# Fitting an antibody to a charged and oily site on a response regulator

How do you grip a surface where charged and oily side chains sit next to each other? Burying hydrocarbon releases water favorably, but burying a charge is costly unless a partner is waiting. That is the problem posed by our target, a LytR/AlgR family response regulator transcription factor from Paenibacillus.

Here is the target: MLKIYLLDCDEDHMRRMKDIFGHMPETQVVGCSSNPKIALNEVEALKPDAVFLDIELEGISGLDMSDIIRAKCAAEIVFVTASRHYALHAFEKQAVDYILKPLTADRLLRTIGLLDKRSSLPESRLL

And here is our starting antibody Fv: VH: EVQLEQSGAELMKPGASVKISCKATGYDLSIYTIEWIKQRPGHSLEWIGEILHLFGNIYYNEKVKGKVTFTADASSNTAYMQLSSLTSEDSAVYYCARTDEDSVYWGQGTTLTVSS VL: DIELTQSPATLSVTPGDSVSLSCRASQSVSKYFHWYQQKSHESPRLLIKYISESLSGIPSRFSGSGSGTDFTLSINSVETEDFGVYFCQQDNGNSSTFGGGTKLDIK

Co-folded model of the target and the binder:
């Protein structure tokens, strides 16, 4: 069960993402926010396996936000954004994936596969 | 200097397949989005789709799903677009383009003529 | 799909005139809206990005404006080198659309 946190200022797209994740039994959305400051506090408390965040956030870039999140917890980073030109930046931030909006179920399945492979380390196997 | 060089003009028969190449020089093609655009004579530009090799992102215009396949070869720094089951409606100039935050770099175009 | 409707289809002007080209989107495209120029037998050239942002190497007589669904390309004092076809584009997210174009003819 992958614990997912969603950070996006677009309310319509947030509803879309919740709907798509809700049809994926391998995932649980443990929290969401449109506010980066609230999201940081919640991510630190909830300790999700992954944070899906937009690059276009209010008051801070999602690229910078990913650095702050990574300093506070071990969550993997996935960017979901309308901006086409941040692939190299996302790679440099060591993001698991970089997805152009709107999110689709088929595209998300590939991301979930990538997240599952990262969680398959021996110690995560119940030793 | 950033350049995109496309393969030469193609004259094809209906029902055939063709593969158009777009070779990048001056940068690593695999880390940038490459877009493909169609233009029929006297018509507007039509976005066919895009490929970003780095994250395995491939997006197609819904109108061309099943007709078009994008690939990229990092070792030759070349992107490809394959068109299948050609018809006269596929006769057009096809462009590849790399879009940056600040600029767009266009290939010179590849003219495809499909005639019986 | 987002449709872009350009008007007029053709505009005939005398050098020195100022003109406005219109593009209307079927729904909001946020900031992801651009203008291109294409001269005969050439690849398109980006003129204006993100509604109104100027580009190096593009004459200052070109300017963009608009919001929501209504967008305008303005050309102050048209020069003979400006004739050709002008396209609007949206590229919000994982799809892109071009308008039908406006042909600018010199009278």
């Amino acid at each position: 069960m992958l614990k997912i946190y969603l950070l996006d200022c677009d309310e319509d797209h947030m509803r879309r993402m919740k709907d798509i994740f809700g049809h994926m039994p391998e995932t649980q959305v443990v929290g969401c926010s449109s506010n980066p400051k609230i999201a940081l506090n919640e991510v630190e408390a909830l300790k999700p396996d992954a944070v899906f965040l937009d690059i276009e956030l209010e008051g801070i870039s999602g690229l910078d936000m990913s650095d702050i999140i990574r300093a506070k917890c071990a969550a993997e980073i996935v960017f979901v954004t309308a901006s086409r030109h941040y692939a190299l930046h996302a790679f440099e931030k060591q993001a698991v994936d970089y997805i152009l909006k709107p999110l689709t179920a088929d595209r998300l399945l590939r991301t979930i596969g990538l997240l599952d492979k990262r969680s398959s380390l021996p110690e995560s196997r119940l030793l | 200097e950033v350049q995109l060089e496309q393969s030469g003009a193609e004259l094809m028969k209906p029902g055939a397949s063709v593969k158009i190449s777009c070779k990048a020089t001056g940068y690593d093609l695999s880390i940038y989005t490459i877009e493909w655009i169609k233009q029929r004579p006297g018509h507007s530009l039509e976005w066919i789709g895009e490929i970003l090799h780095l994250f395995g992102n491939i997006y197609y215009n819904e109108k061309v799903k099943g007709k078009v396949t994008f690939t990229a070869d990092a070792s030759s720094n070349t992107a490809y677009m394959q068109l299948s089951s050609l018809t006269s409606e596929d006769s057009a100039v096809y462009y590849c383009a790399r879009t940056d935050e600040d600029s767009v770099y266009w290939g010179q175009g590849t003219t495809l003529t499909v005639s019986s | 799909d987002i449709e872009l409707t350009q008007s007029p289809a053709t505009l005939s002007v005398t050098p020195g005139d100022s003109v406005s080209l219109s593009c209307r989107a079927s729904q909001s495209v946020s900031k992801y809206f651009h203008w291109y120029q294409q001269k005969s037998h050439e690849s398109p050239r980006l003129l204006i990005k993100y509604i109104s942002e100027s580009l190096s190497g593009i004459p200052s007589r070109f300017s963009g404006s608009g919001s929501g669904t209504d967008f305008t390309l303005s050309i102050n004092s048209v020069e003979t080198e400006d004739f050709g076809v002008y396209f609007c584009q949206q590229d919000n997210g994982n799809s892109s659309t071009f308008g039908g174009g406006t042909k600018l003819d010199i009278k």

Every structure and effect you will meet is a computational prediction of the interface, not a measurement. H: and L: mark the antibody's heavy and light chains, numbered sequentially, and residues without a prefix belong to the target.

At the outset, heavy-chain CDR2 lies against the patch around Phe91 and Tyr98, while light-chain CDR3 meets Ala82, Arg84 and Lys101.

## H:E50K, H:T99E and L:S95L

These mutations may render the binder far less potent than the starting design. Originally, H:Glu50 forms a salt bridge with Arg84, the L:Ser95 backbone hydrogen-bonds to that same arginine, and H:Thr99 rests against His85. The variant cannot be placed reliably, so its contacts are unknown. Repulsion between H:Lys50 and Arg84 is a plausible cause. We keep the starting design.

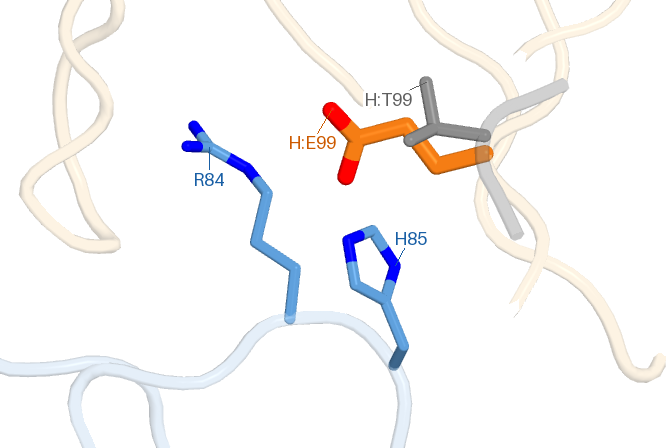
H:T99E near Arg84 and His85, with the variant laid onto the earlier pose, the old side chain gray, the new one orange and target residues blue. Dashes in these pictures mark polar contacts in a single prediction; the text goes by what most predictions agree on, which may be fewer bonds.

## L:K31E and L:Y50L

Predicted binding after this pair is much weaker. L:Lys31, in CDR1, had a salt bridge to Glu56, and L:Tyr50, in CDR2, grazed His85. Neither replacement holds a contact, and H:Thr99 and L:Asn94 lose some too. Offering an acid to an acid probably contributes. We drop both.

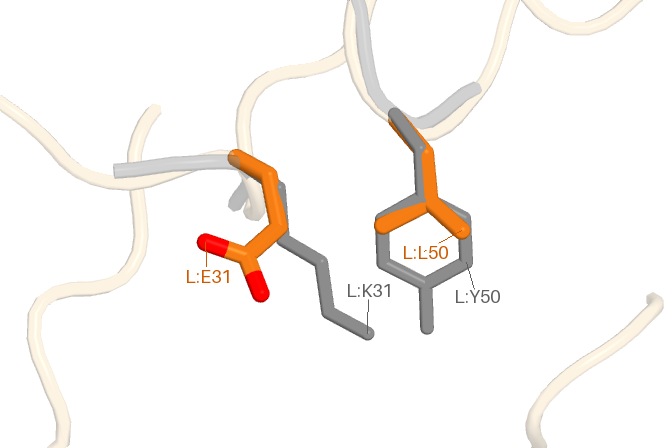
L:K31E and L:Y50L, with the old binder laid onto the new pose and no target residue near enough to draw.

## H:I31V, L:G93Y and L:N94D

Here we get a large predicted affinity loss. H:Val31, in CDR1, settles against Leu88, which isoleucine only brushed. L:Tyr93 leans on Ala82 and Lys101, but glycine's backbone hydrogen bond to Ala82 is gone, as is position 94's to Lys101. Perhaps the added bulk pushes the loop out of register. The starting design stays.

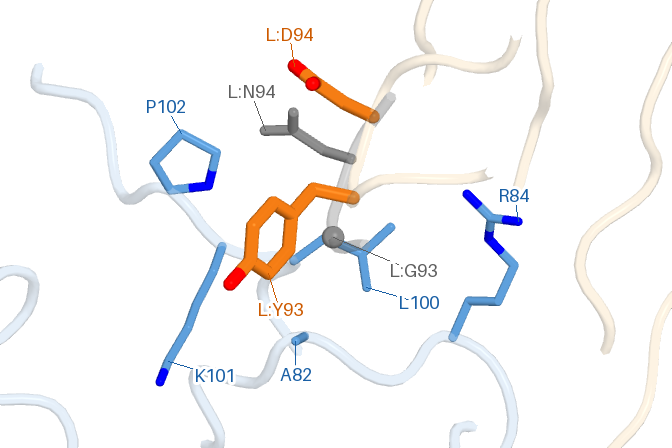
L:G93Y and L:N94D beside Ala82, Arg84, Leu100, Lys101 and Pro102.

## H:I31V and L:N94D

This variant is predicted to bind about as well as the starting design. H:Val31 again meets Leu88, and L:Asp94 keeps the backbone bond to Lys101. The only difference from the previous variant is L:G93Y, so the tyrosine is costly in that setting. Neither mutation is kept.

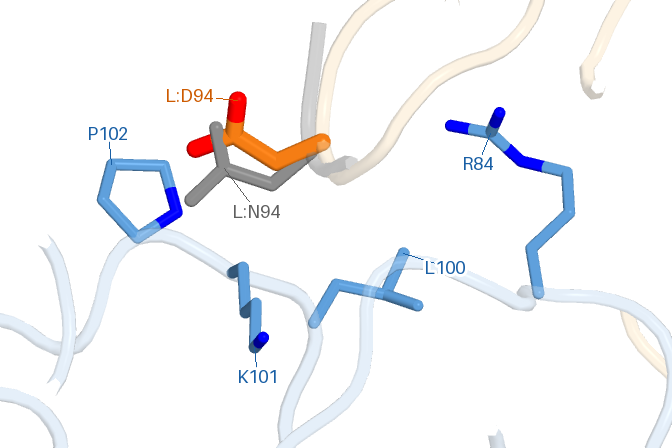
L:N94D beside Arg84, Leu100, Lys101 and Pro102.

## H:I31V, L:N92Y and L:G93Y

This set may render the binder more potent than the starting design. H:Val31 contacts Leu88 and Phe91 and bonds to the Leu88 backbone. L:Tyr92 covers Ala82, which asparagine hardly reached. L:Tyr93 now preserves the backbone bond to Ala82, lies along Lys101 and Pro102, and hydrogen-bonds to Asp10. Its fit apparently depends on its neighbors. We carry all three forward as the best design so far.

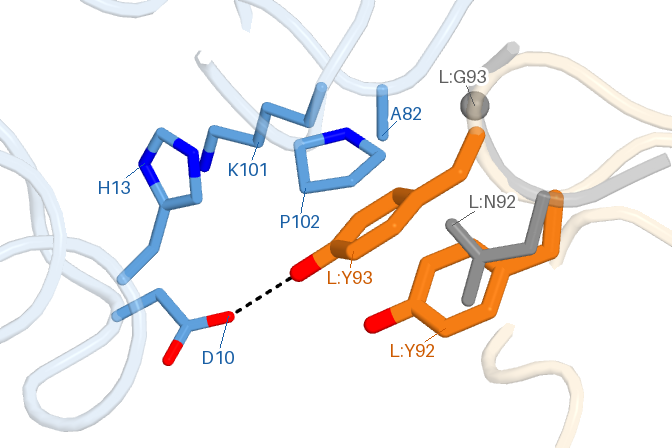
L:N92Y and L:G93Y with Asp10, His13, Ala82, Lys101 and Pro102.

## H:H53P and L:Y93G

Modelled binding after these mutations is about the same. H:53 stays off the target as either residue. L:Gly93 gives up the ring's contacts but keeps the backbone bonds to Ala82 and Arg84, while L:Tyr92 reaches over to Lys101. So the ring at L:93 seems dispensable here. We leave the design unchanged.

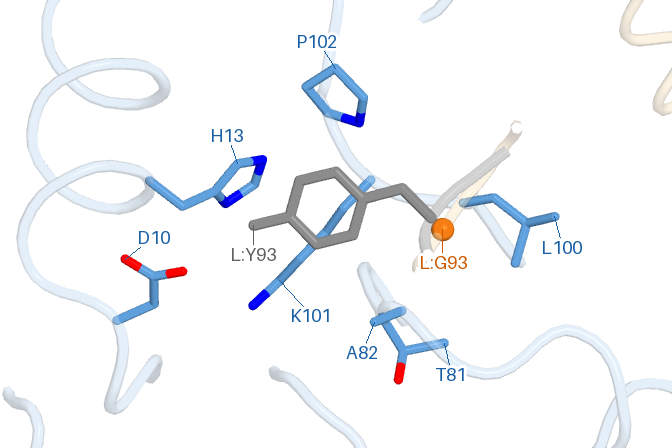
L:Y93G with Asp10, His13, Ala82, Lys101 and Pro102.

## H:F55H, L:Y92F and L:Y93W

The result is a steep predicted affinity loss. H:His55 still meets Tyr98 but loses phenylalanine's contacts with Ala90, Phe91 and Asp97. L:Phe92 leaves Ala82, and L:Trp93 touches His13 but forfeits the bonds to Asp10 and Ala82. Both chains lose ground, so we cannot assign the blame. None is kept.

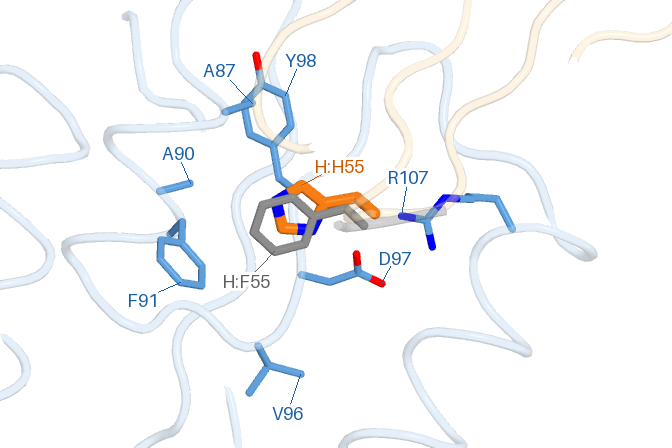
H:F55H among Ala87, Ala90, Phe91, Asp97 and Tyr98.

## H:E101D and L:S95T

This variant is expected to bind about as well as the best design so far. H:Glu101, in CDR3, hydrogen-bonds to His85 and His89 and touches Tyr86; the shorter aspartate only skims the histidines. Those contacts may be worth little. L:Thr95 retains the backbone bond to Arg84. We keep neither.

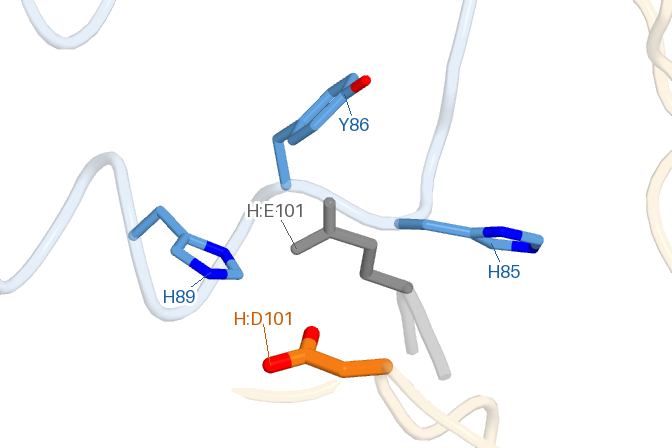
H:E101D near His85, Tyr86 and His89.

## H:F55H, L:Y50N and L:Y92F

These mutations may render the binder less potent than the best design so far. H:His55 gains a hydrogen bond to Asp97 but again loses Ala90 and Phe91, suggesting that this patch prefers a nonpolar ring. L:Asn50 drops tyrosine's bond to His85, while L:Phe92 stays on Ala82 this time. We discard the set.

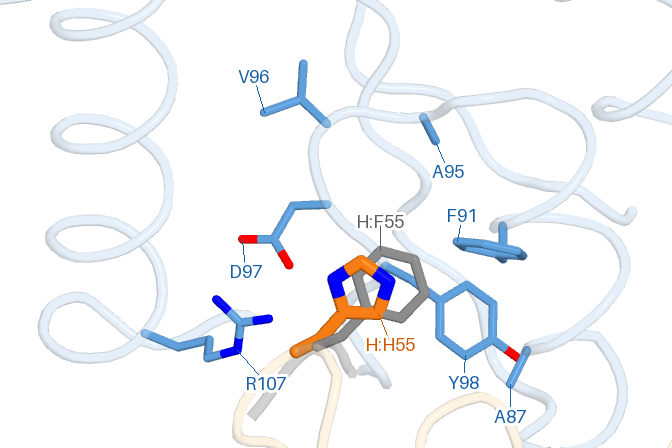
H:F55H near Phe91, Val96, Asp97 and Tyr98.

## H:Y59F and H:D100I

Computed binding after this pair is essentially the same. H:Phe59 lies on Leu100 just as tyrosine did, so the hydroxyl seems unnecessary. H:100 only grazes His85, whether acidic or oily. Neither goes forward.

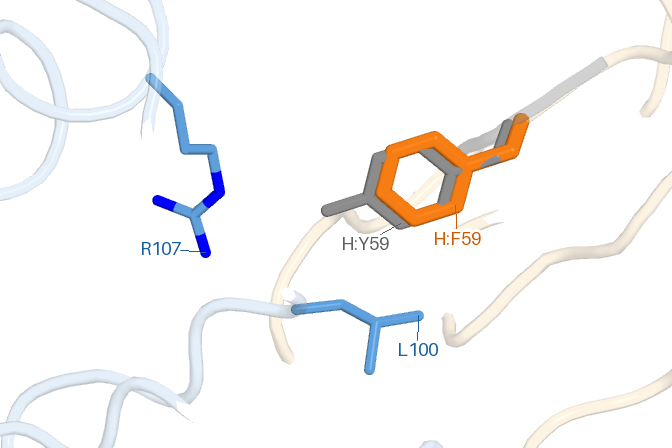
H:Y59F beside Leu100 and Arg107.

## H:F55P and H:E101F

Now we see a predicted affinity loss. H:Pro55 keeps Asp97 and Tyr98 but misses Ala90 and Phe91, and H:Leu54 also leaves Phe91. H:Phe101 retains His85 and Tyr86 but loses His89. Since aspartate was tolerated at H:101, uncovering the oily patch is the likelier cause. Both are dropped.

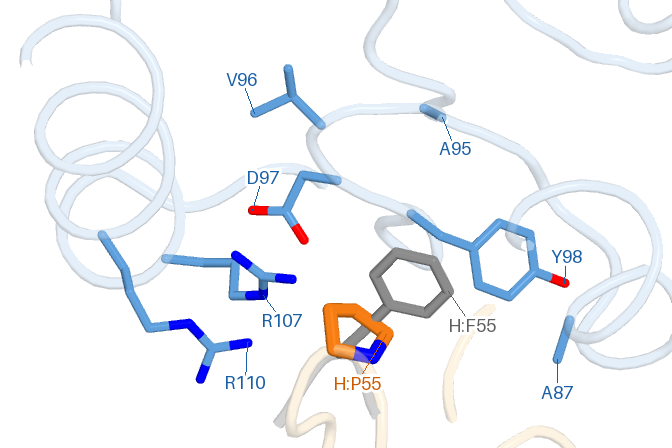
H:F55P near Ala87, Asp97, Tyr98 and Arg110.

## H:Y32E, L:Y32R and L:Y92T

This variant is predicted to bind far worse. H:Tyr32 covered Leu88, L:Tyr32 covered Ala82 and Ser83, and L:Tyr92 covered Ala82. All that packing disappears, along with the salt bridge to Glu56. L:Arg32 also puts positive charge near Arg84, presumably adding repulsion. The tyrosines stay.

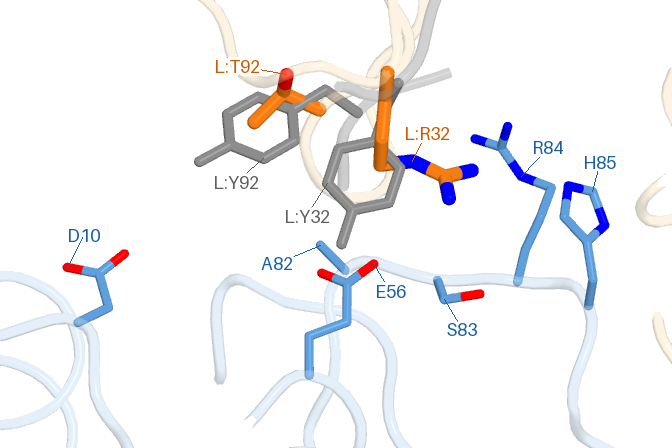
L:Y32R and L:Y92T with Glu56, Ala82, Ser83, Arg84 and His85.

## H:L54H and L:N94D

This pair may render the binder more potent than the best design so far. H:His54 meets Phe91, as leucine did, and L:Asp94 keeps asparagine's contacts with Leu100 and Lys101. H:Phe55 gains Val96 but loses a backbone bond to Arg107. These small shifts hardly explain the gain. An acid near Lys101 could help, but earlier variants containing it did not improve. Both mutations go forward.

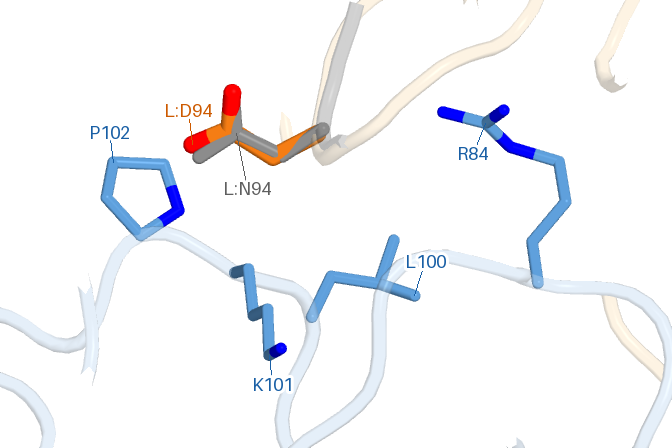
L:N94D with Arg84, Leu100, Lys101 and Pro102.

## H:T33V and H:T99S

Predicted binding after these mutations is about the same. H:Val33 still rests on Arg84, without threonine's hydrogen bond to its backbone. The smaller H:Ser99 withdraws from Arg84 and only brushes His85. Apparently these contacts can be spared. We keep neither.

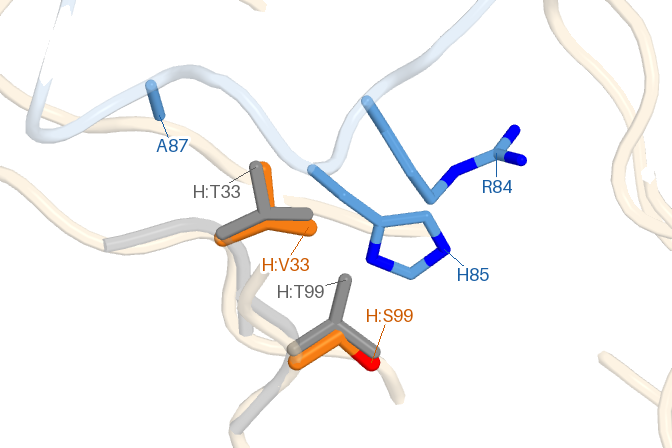
H:T33V and H:T99S around Arg84, His85 and Ala87.

## H:T33V and H:E101L

We find predicted affinity parity, or close to it. H:Val33 behaves as before, and H:Leu101 trades glutamate's bonds to His85 and His89, and its contact with Tyr86, for simple packing against His85. Again, H:101 looks permissive. The design is unchanged.

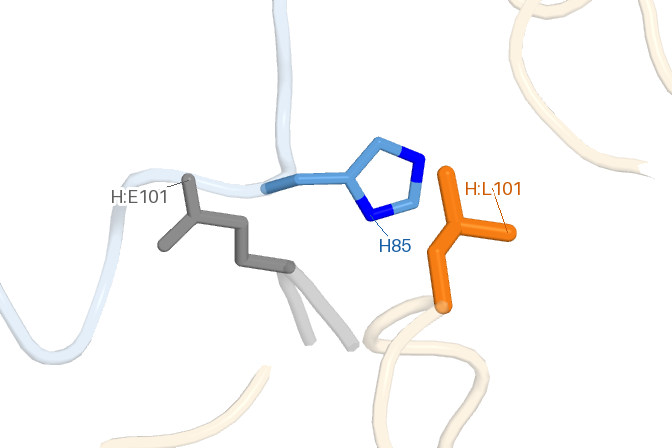
H:E101L near His85, with the old binder laid onto the new pose.

## H:F55K, H:D100Y and L:S95E

This variant is expected to bind far worse, and it finds no dependable placement on the target. Beforehand, H:Phe55 covers the oily patch, while the H:Asp100 and L:Ser95 backbones bond to His85 and Arg84, respectively. Lysine probably suits neither that patch nor nearby Arg107 and Arg110, though the other mutations may contribute. None is kept.

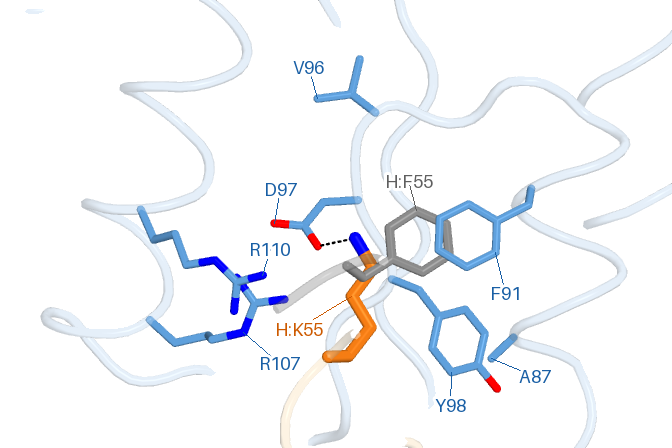
H:F55K near Phe91, Tyr98, Arg107 and Arg110.

## What this target wants

The best design overall carries H:I31V, H:L54H, L:N92Y, L:G93Y and L:N94D. It has a confidently modelled interface and is predicted to bind far better than the start.

Its sequence is: VH: EVQLEQSGAELMKPGASVKISCKATGYDLSVYTIEWIKQRPGHSLEWIGEILHHFGNIYYNEKVKGKVTFTADASSNTAYMQLSSLTSEDSAVYYCARTDEDSVYWGQGTTLTVSS VL: DIELTQSPATLSVTPGDSVSLSCRASQSVSKYFHWYQQKSHESPRLLIKYISESLSGIPSRFSGSGSGTDFTLSINSVETEDFGVYFCQQDYYDSSTFGGGTKLDIK

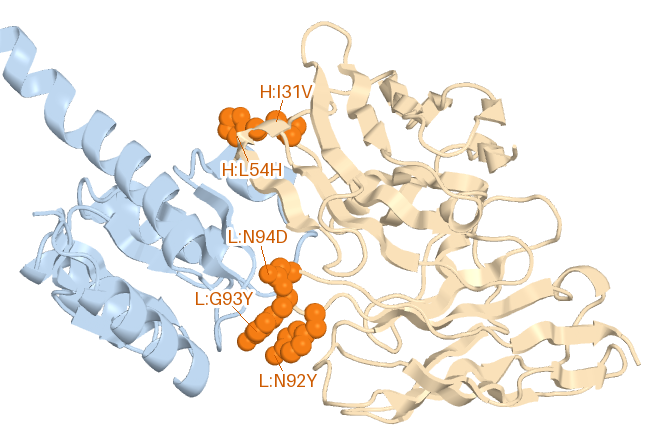
The final complex, with the target pale blue, the binder pale orange and side chains that differ from the start as orange spheres.

So what do the predictions favor? First, matched charges: acids at H:50 and L:91 for Arg84, and lysine at L:31 for Glu56.

Second, nonpolar cover: phenylalanine at H:55 against Ala90, Phe91 and Tyr98, valine at H:31 and tyrosine at H:32 against Leu88, an aromatic ring at H:59 on Leu100, and tyrosines at L:32 and L:92 over Ala82. Histidine at H:54 also fits beside Phe91.

Third, a light-chain CDR3 that keeps its backbone bonds to Ala82, Arg84 and Lys101. With tyrosine at L:92, either glycine or tyrosine serves at L:93, and aspartate fits at L:94. There appears to be more freedom at H:33, H:53, H:100 and H:101.

Because the mutations came in groups, these preferences remain inferences. They argue against positive charge beside Arg84, an acid facing Glu56, bulk that disrupts the light-chain backbone bonds, and small or polar replacements for H:Phe55.